# Designing a minibinder for a bacterial GOLD domain-containing protein

Our target is a bacterial GOLD domain-containing protein.

Target sequence: MRKTVLLSLLMVFCSFEEGVEIVSLEHSDSCVVDVFKNSAKVDINVGPGVIHVIHHNAYLNCCLDDITLDIKMIGNIIEVYENEIVDEPCRCTCPFRVAFTIKVPSRGFYIMRIYTEGKLVYENGIFVP

Starting binder: DEEFKKRLKEAMKNLKKVLEGFDSAEEAYDEFFEELLKGERYKAYGAAEKIFDKLEEAGDEEAYEKAAYLFNSIIQLQ

The predicted pose of the binder on its target:
């Protein structure tokens, strides 16, 4: 069996610095109560080589079928993209709770940015021990 | 607002205690504290990197870890 996909993956990894990885993702299936209305509420906890994130109020289509994450790192900037999967969108948006864990390649200082459907909603500095 | 400032000052005090004995890190701490209070976030990040560079050079893993947790709690109060 030939591994043509392996060659494509190698070219992609040569184009981007390999090192960050989403190792877990959980999210609510329906709208949650939004006590923060006008600003992103993000809780961050760290451990050796890992960042645990809870984004309490990711505003997405009320009728979404799933939430997926894309992650990339440019220098010390970690970009997390929260994407909705929705076959038949509603006219409303509501907050969803999105919890995930990131594995990073080394200890040190990072800037984490969270984008929800392409819009920057959160940015902060994080030191990973 | 005033509760926020109290918690921030307590966390900064604890960070300073961890940095005692690391002279060049204490200098960077003063810069970090000053820039943080000014709201100059990216300058405060730069000073924080200097703190951790000095702790890493010293090889004190316990101080590095304690400072990292304190830094993160300080930044999240912002």

The structures and outcomes are computed rather than measured, so every verdict on binding is a prediction drawn from a modeled interface.

## Trial 1: Y45T, E49L and Y69A

When we introduce Y45T, E49L and Y69A into the binder, the predicted complex is far weaker. In the parent, Y45 on helix 3 lies against target F109, I111 and G125 and hydrogen-bonds to N124 and the G125 backbone. Binder E49 also touches target F109, while Y69 on helix 4 meets target V46. The variant has no reliable pose. Losing two aromatic rings is a plausible cause, but we can't separate the three changes.

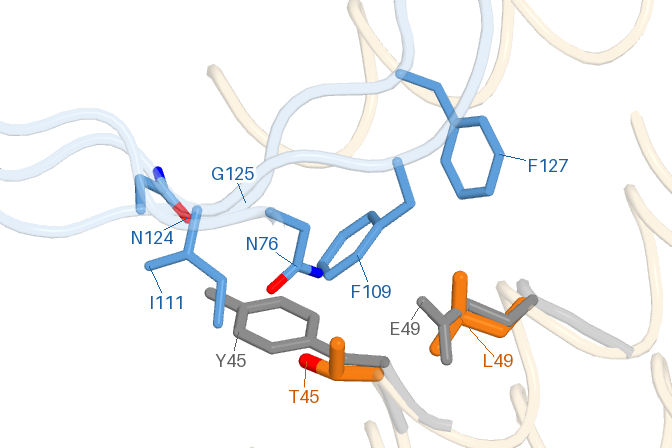
Y45T and E49L, overlaid on the parent's pose near target F109, I111, N124 and G125, with old side chains gray, new ones orange and target residues blue. These views use one predicted model apiece and draw its polar contacts as dashes; the description keeps to bonds found in a majority of the models.

## Trial 2: A68D

With A68D in place, the binder is predicted to fall far short of the parent. This helix 4 alanine only grazes target F127 and P129, yet with aspartate the model finds no convincing pose. I infer that a charge is costly beside these nonpolar residues, where it would have to shed water without gaining a partner.

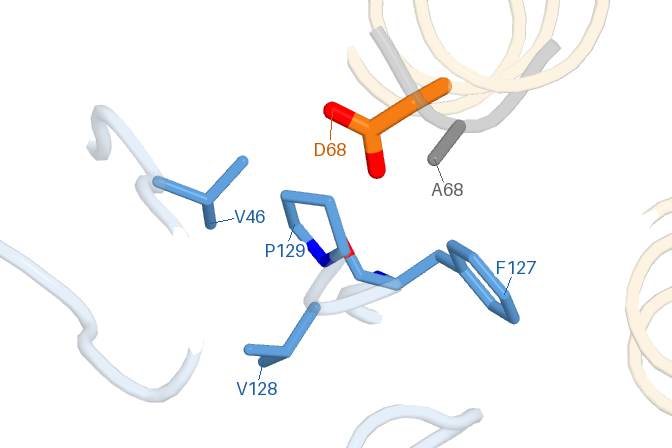
A68D beside target F127, V128 and P129.

## Trial 3: E56Q and Y69T

If I had to sum up E56Q with Y69T in a word, the prediction would be neutral. The salt bridge from helix 3 to target R107 fades to a faint touch, and binder position 69 lets go of target V46. Meanwhile, binder Y64 and A68 settle against target F127, which may compensate. We keep the parent.

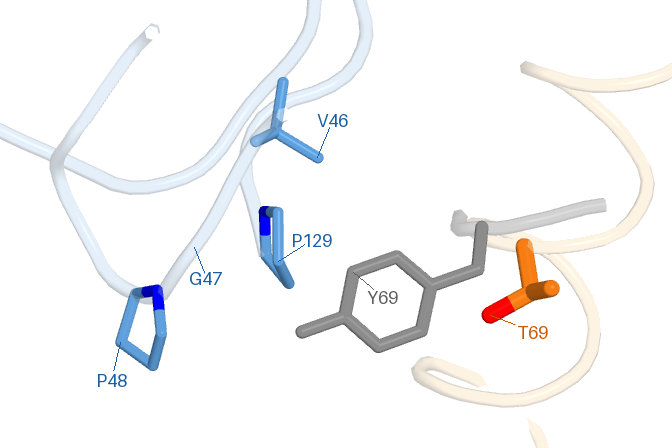
Y69T near target V46 and P48.

## Trial 4: E56L

The E56L change seems to do little to predicted binding. Leucine trades the salt bridge for packing against target R107, whose side chain has a nonpolar stretch. Binder Y64 also gains target F127 and P129, and binder Y45 rests on target N124. The bridge looks replaceable here, but the parent stays.

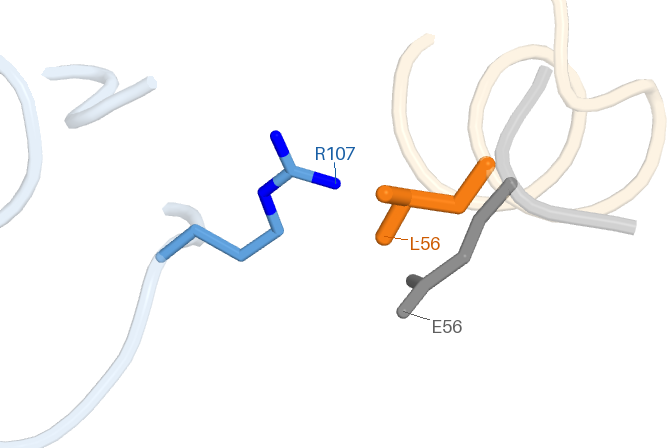
E56L next to target R107.

## Trial 5: Y45A

Introducing Y45A is expected to lower binding. Now we see this position alone: alanine can neither cover target F109, I111 and G125 nor supply a side-chain hydrogen bond, and the pose becomes uncertain. Tyrosine offers both a broad ring and a hydroxyl, so I read it as an anchor.

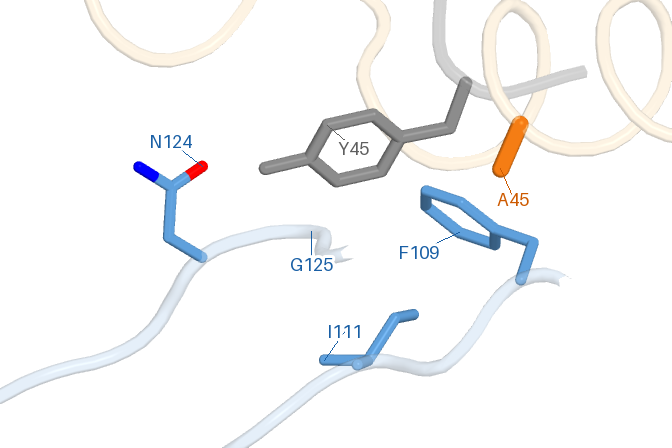
Y45A facing target F109, I111, N124 and G125.

## Trial 6: L55I

The status of L55I is predicted affinity greatly improved over the parent. Neither side chain at this helix 3 position keeps contact with the target. The gains are on helix 4, where binder Y64 and E65 now meet target P129 and binder A68 meets target F127. Perhaps isoleucine's different branching adjusts how the helices sit together, though the contacts don't reveal a mechanism. This becomes the parent.

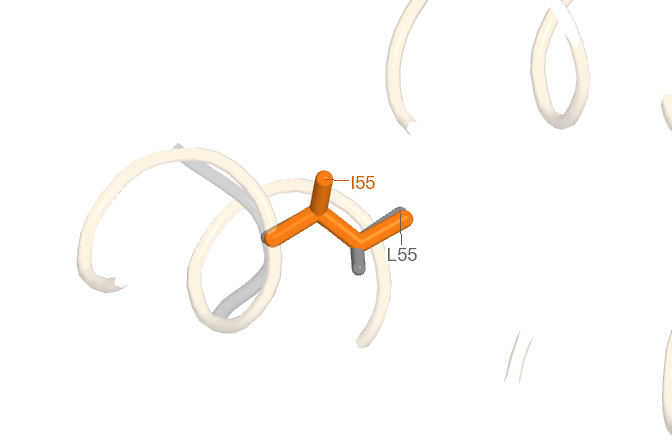
L55I, with no target residue close enough to be drawn.

## Trial 7: F52I

When F52I is introduced, the modeled complex is weaker. Like phenylalanine, isoleucine reaches from helix 3 to target F127, but its surroundings shift. Binder Y64 gains a hydrogen bond to the target's G108 backbone, and I75 picks up target G125 and F127. However, binder E65 and A68 lose target P129, and A68 loses F127 too. The larger, flat ring probably supports a better fit.

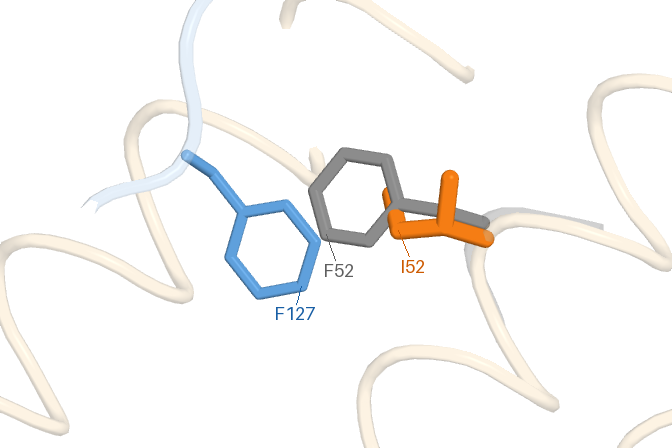
F52I against target F127.

## Trial 8: F52M, Y64I and N72E

With F52M, Y64I and N72E in place, the binder is predicted to underperform the parent badly. In the parent, F52 touches target F127, and Y64 spans target R107 and P129. Binder N72, on helix 4, lies against target I126 and F127 and hydrogen-bonds to the F127 backbone. The variant yields no dependable pose. Glutamate lacks asparagine's hydrogen-bond donor, but two rings vanish as well, so the blame is unassigned.

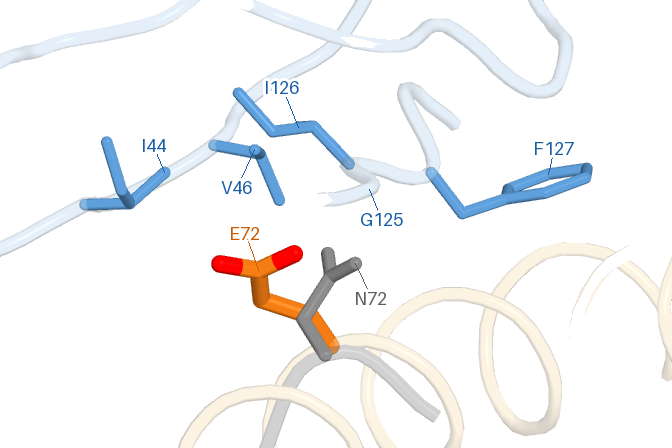
N72E near target I44, I126 and F127.

## Trial 9: Y64Q and A68E

If I had to sum up Y64Q with A68E, the prediction would be much worse. Binder Y64 loses the ring that rests on target R107 and P129, and a carboxylate replaces the methyl tucked against target F127 and P129. No trustworthy pose emerges. This echoes A68D, although Y64Q may contribute.

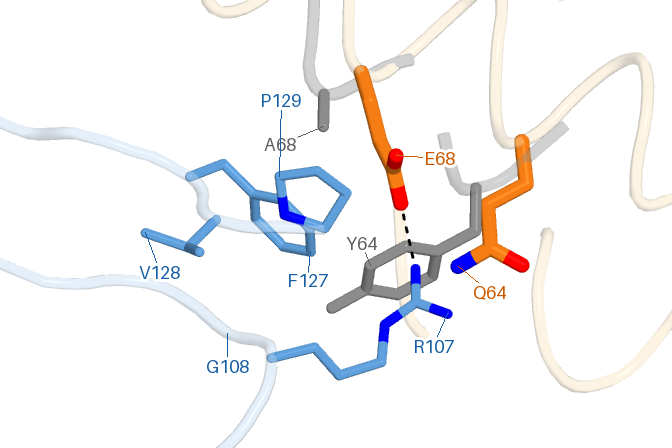
A68E and Y64Q around target R107, F127 and P129.

## Trial 10: R41Q and I75M

The R41Q and I75M changes seem to help greatly in the model. On helix 3, glutamine keeps arginine's hydrogen bond to target N124. On helix 4, I75 only brushes target N124 and G125, whereas M75 hydrogen-bonds to N124 through its own backbone. Binder F71 gains target G125, while Y45 loses its bond to target N124 and N72 its packing on target F127. Flexible methionine may let the helix seat better, but neither change is tested alone. Both go forward.

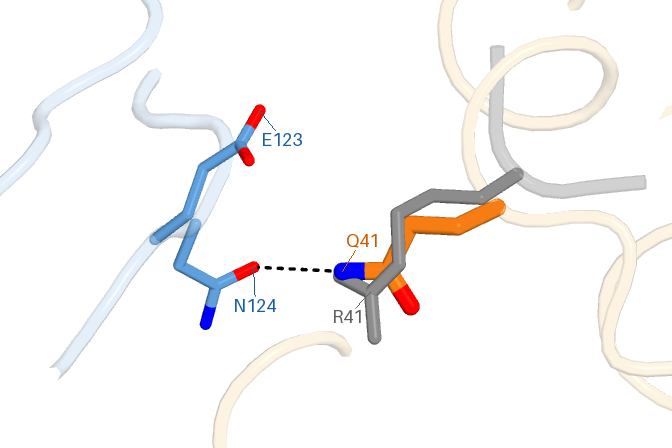
R41Q beside target E123 and N124.

## Trial 11: E61A

Introducing E61A is predicted to lower binding. This helix 4 glutamate forms a salt bridge with target R107, and alanine makes no lasting contact. Binder E56 is still present, so the acid at 61 apparently does work that the other can't cover.

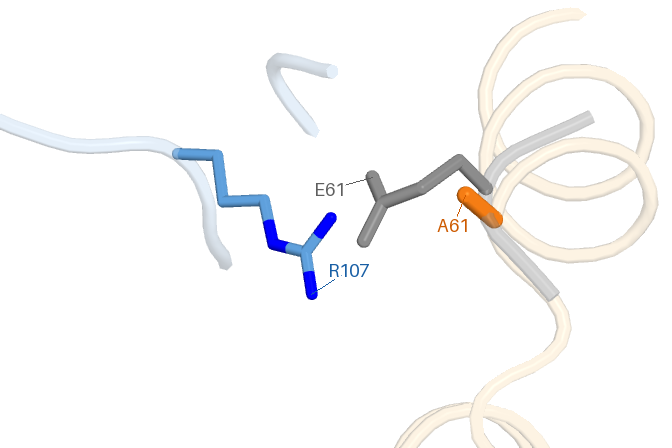
E61A near target R107.

## Trial 12: Y42W, E61L and Y64L

For Y42W, E61L and Y64L, the status is predicted affinity sharply diminished. On helix 3, W42 lies against target I111 but lacks tyrosine's hydrogen bond to target E123. Binder L61 hardly reaches target R107, and L64 keeps R107 but trades P129 for F127. Binder Y45 gains packing on target N124, but E56 loses its salt bridge, E65 leaves target P129, and Y69 leaves target V46. Losing both bridges to R107 probably matters, though no single change is isolated.

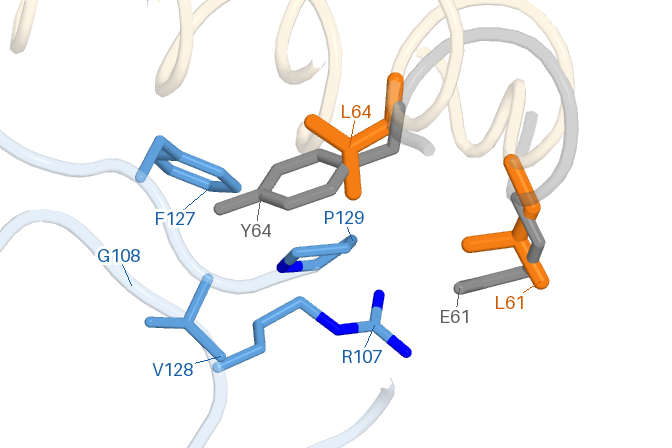
Y64L and E61L around target R107, F127 and P129.

## Trial 13: E35N and E49I

When E35N and E49I are introduced, the predicted complex is about as tight as before. Binder position 35, on helix 2, has no stable target contact either way. Isoleucine at 49 rests on target F109, as glutamate does. A nonpolar neighbor should suit that ring, but this pair shows no clear gain, and the parent stays.

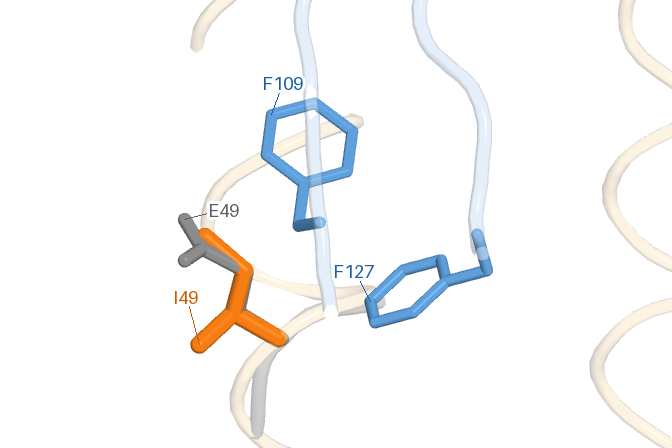
E49I near target F109 and F127.

## Trial 14: E26A, E49I and E65T

With E26A, E49I and E65T in place, the binder is predicted to outbind the parent. Binder position 26, on helix 2, makes no persistent target contact. I49 and T65 retain target F109 and P129, respectively, and binder Y42 adds packing against target E123. Removing charges beside nonpolar residues may help, but E49I brought no gain alongside E35N, so the credit belongs to the set. All three go forward.

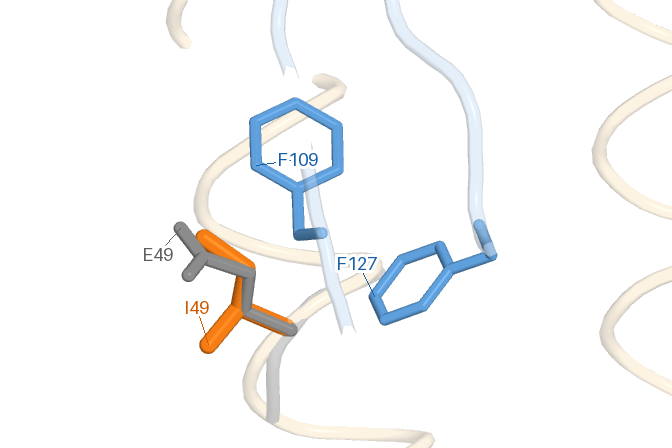
E49I beside target F109 and F127.

## Trial 15: E56L and Q76I

If I had to sum up E56L with Q76I in a word, the prediction would be worse. Binder L56 now scarcely touches target R107. At the end of helix 4, I76 still meets target I44 but can't make glutamine's hydrogen bond to its backbone. Binder Y42 also loses its packing on target E123. Since E56L was neutral earlier, I suspect the missing hydrogen bond, although the parent has since changed.

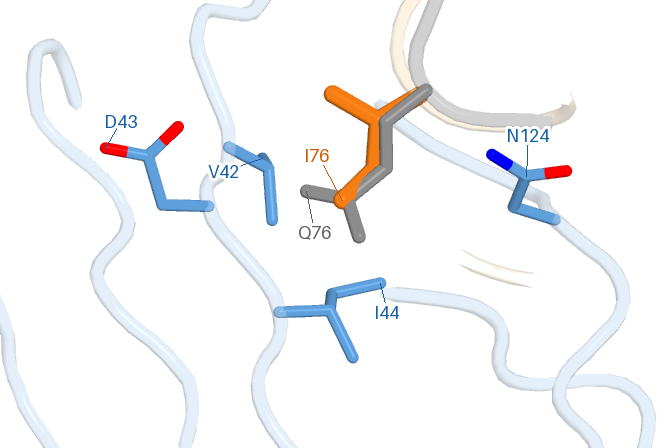
Q76I near target V42, D43 and I44.

## Trial 16: F52A, E56D and F71W

The F52A, E56D and F71W changes seem to hurt predicted binding severely. Binder A52 still touches target F127, and D56 keeps the bridge to target R107. On helix 4, F71 covers target F109, G125, I126 and F127, whereas W71 retains only F127. Binder T65 loses target P129, and N72 swaps packing on target I126 for F127. Tryptophan may be too bulky, while alanine at 52 may leave a gap.

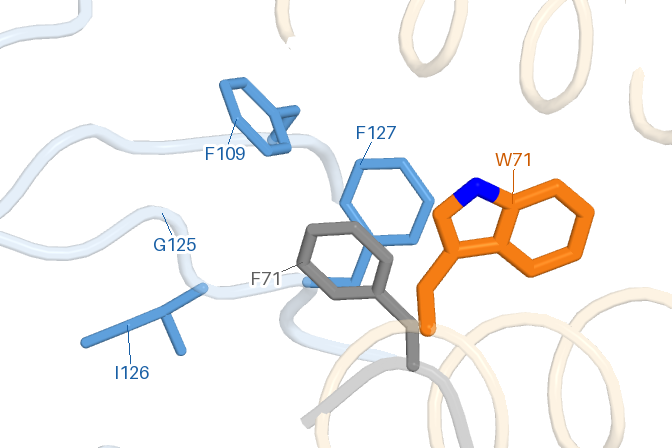
F71W facing target F109, G125, I126 and F127.

## Trial 17: I49E and I55L

Introducing I49E and I55L, which restores two starting residues, is expected to lower binding. Binder E49 still touches target F109, and L55, like isoleucine, has no steady partner on the target. Binder Y42 loses target I111. The result agrees with the earlier gain from L55I, but we can't separate the reversions. We keep the parent.

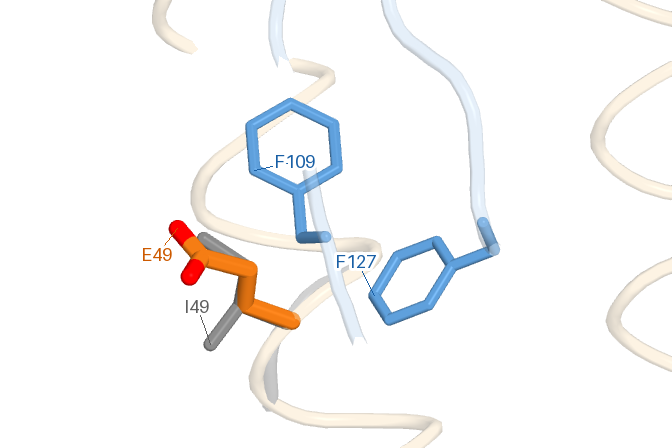
I49E near target F109 and F127.

## What this target wants from a binder

The best design comes from trial 14. It carries E26A, R41Q, E49I, L55I, E65T and I75M, and is predicted to bind far better than the start, with a confidently modeled interface.

Final binder: DEEFKKRLKEAMKNLKKVLEGFDSAAEAYDEFFEELLKGEQYKAYGAAIKIFDKIEEAGDEEAYTKAAYLFNSIMQLQ

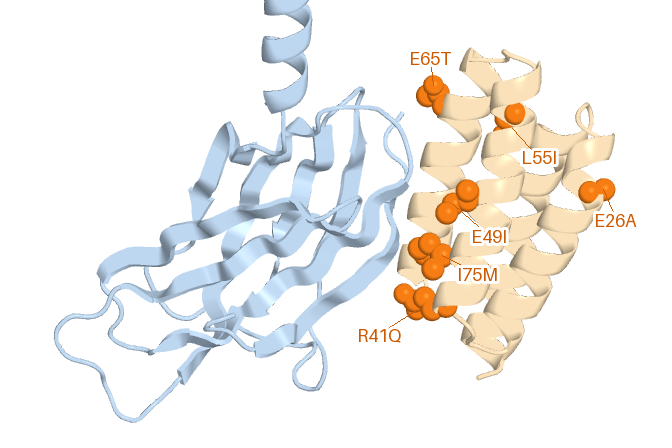
The final complex, with the target pale blue, the binder pale orange and side chains that differ from the start as orange spheres.

The predictions favor helices 3 and 4 laid across the target's strands, with aromatic rings covering F109, I111 and F127. Binder Y45 and F52 have direct support from single changes. Y42, Y64 and F71 also look worth keeping, though they are only replaced in combinations. Binder position 68 appears to suit a small, nonpolar side chain.

Around that center, the models favor polar partners: binder E61 for target R107, Y42 for target R113 and E123, Q41 for target N124, and N72 and Q76 for the target backbone at F127 and I44. Binder E56 and Y69 look more negotiable. Isoleucine is favored at 55, even without a target contact, while Q41, I49, T65 and M75 earn their places only in groups.

The predictions argue against an acid at binder position 68, shrinking the rings at 45 or 52, and removing the acid at 61. More tentatively, they discourage tryptophan at 71 and giving up the hydrogen bonds to the target's backbone.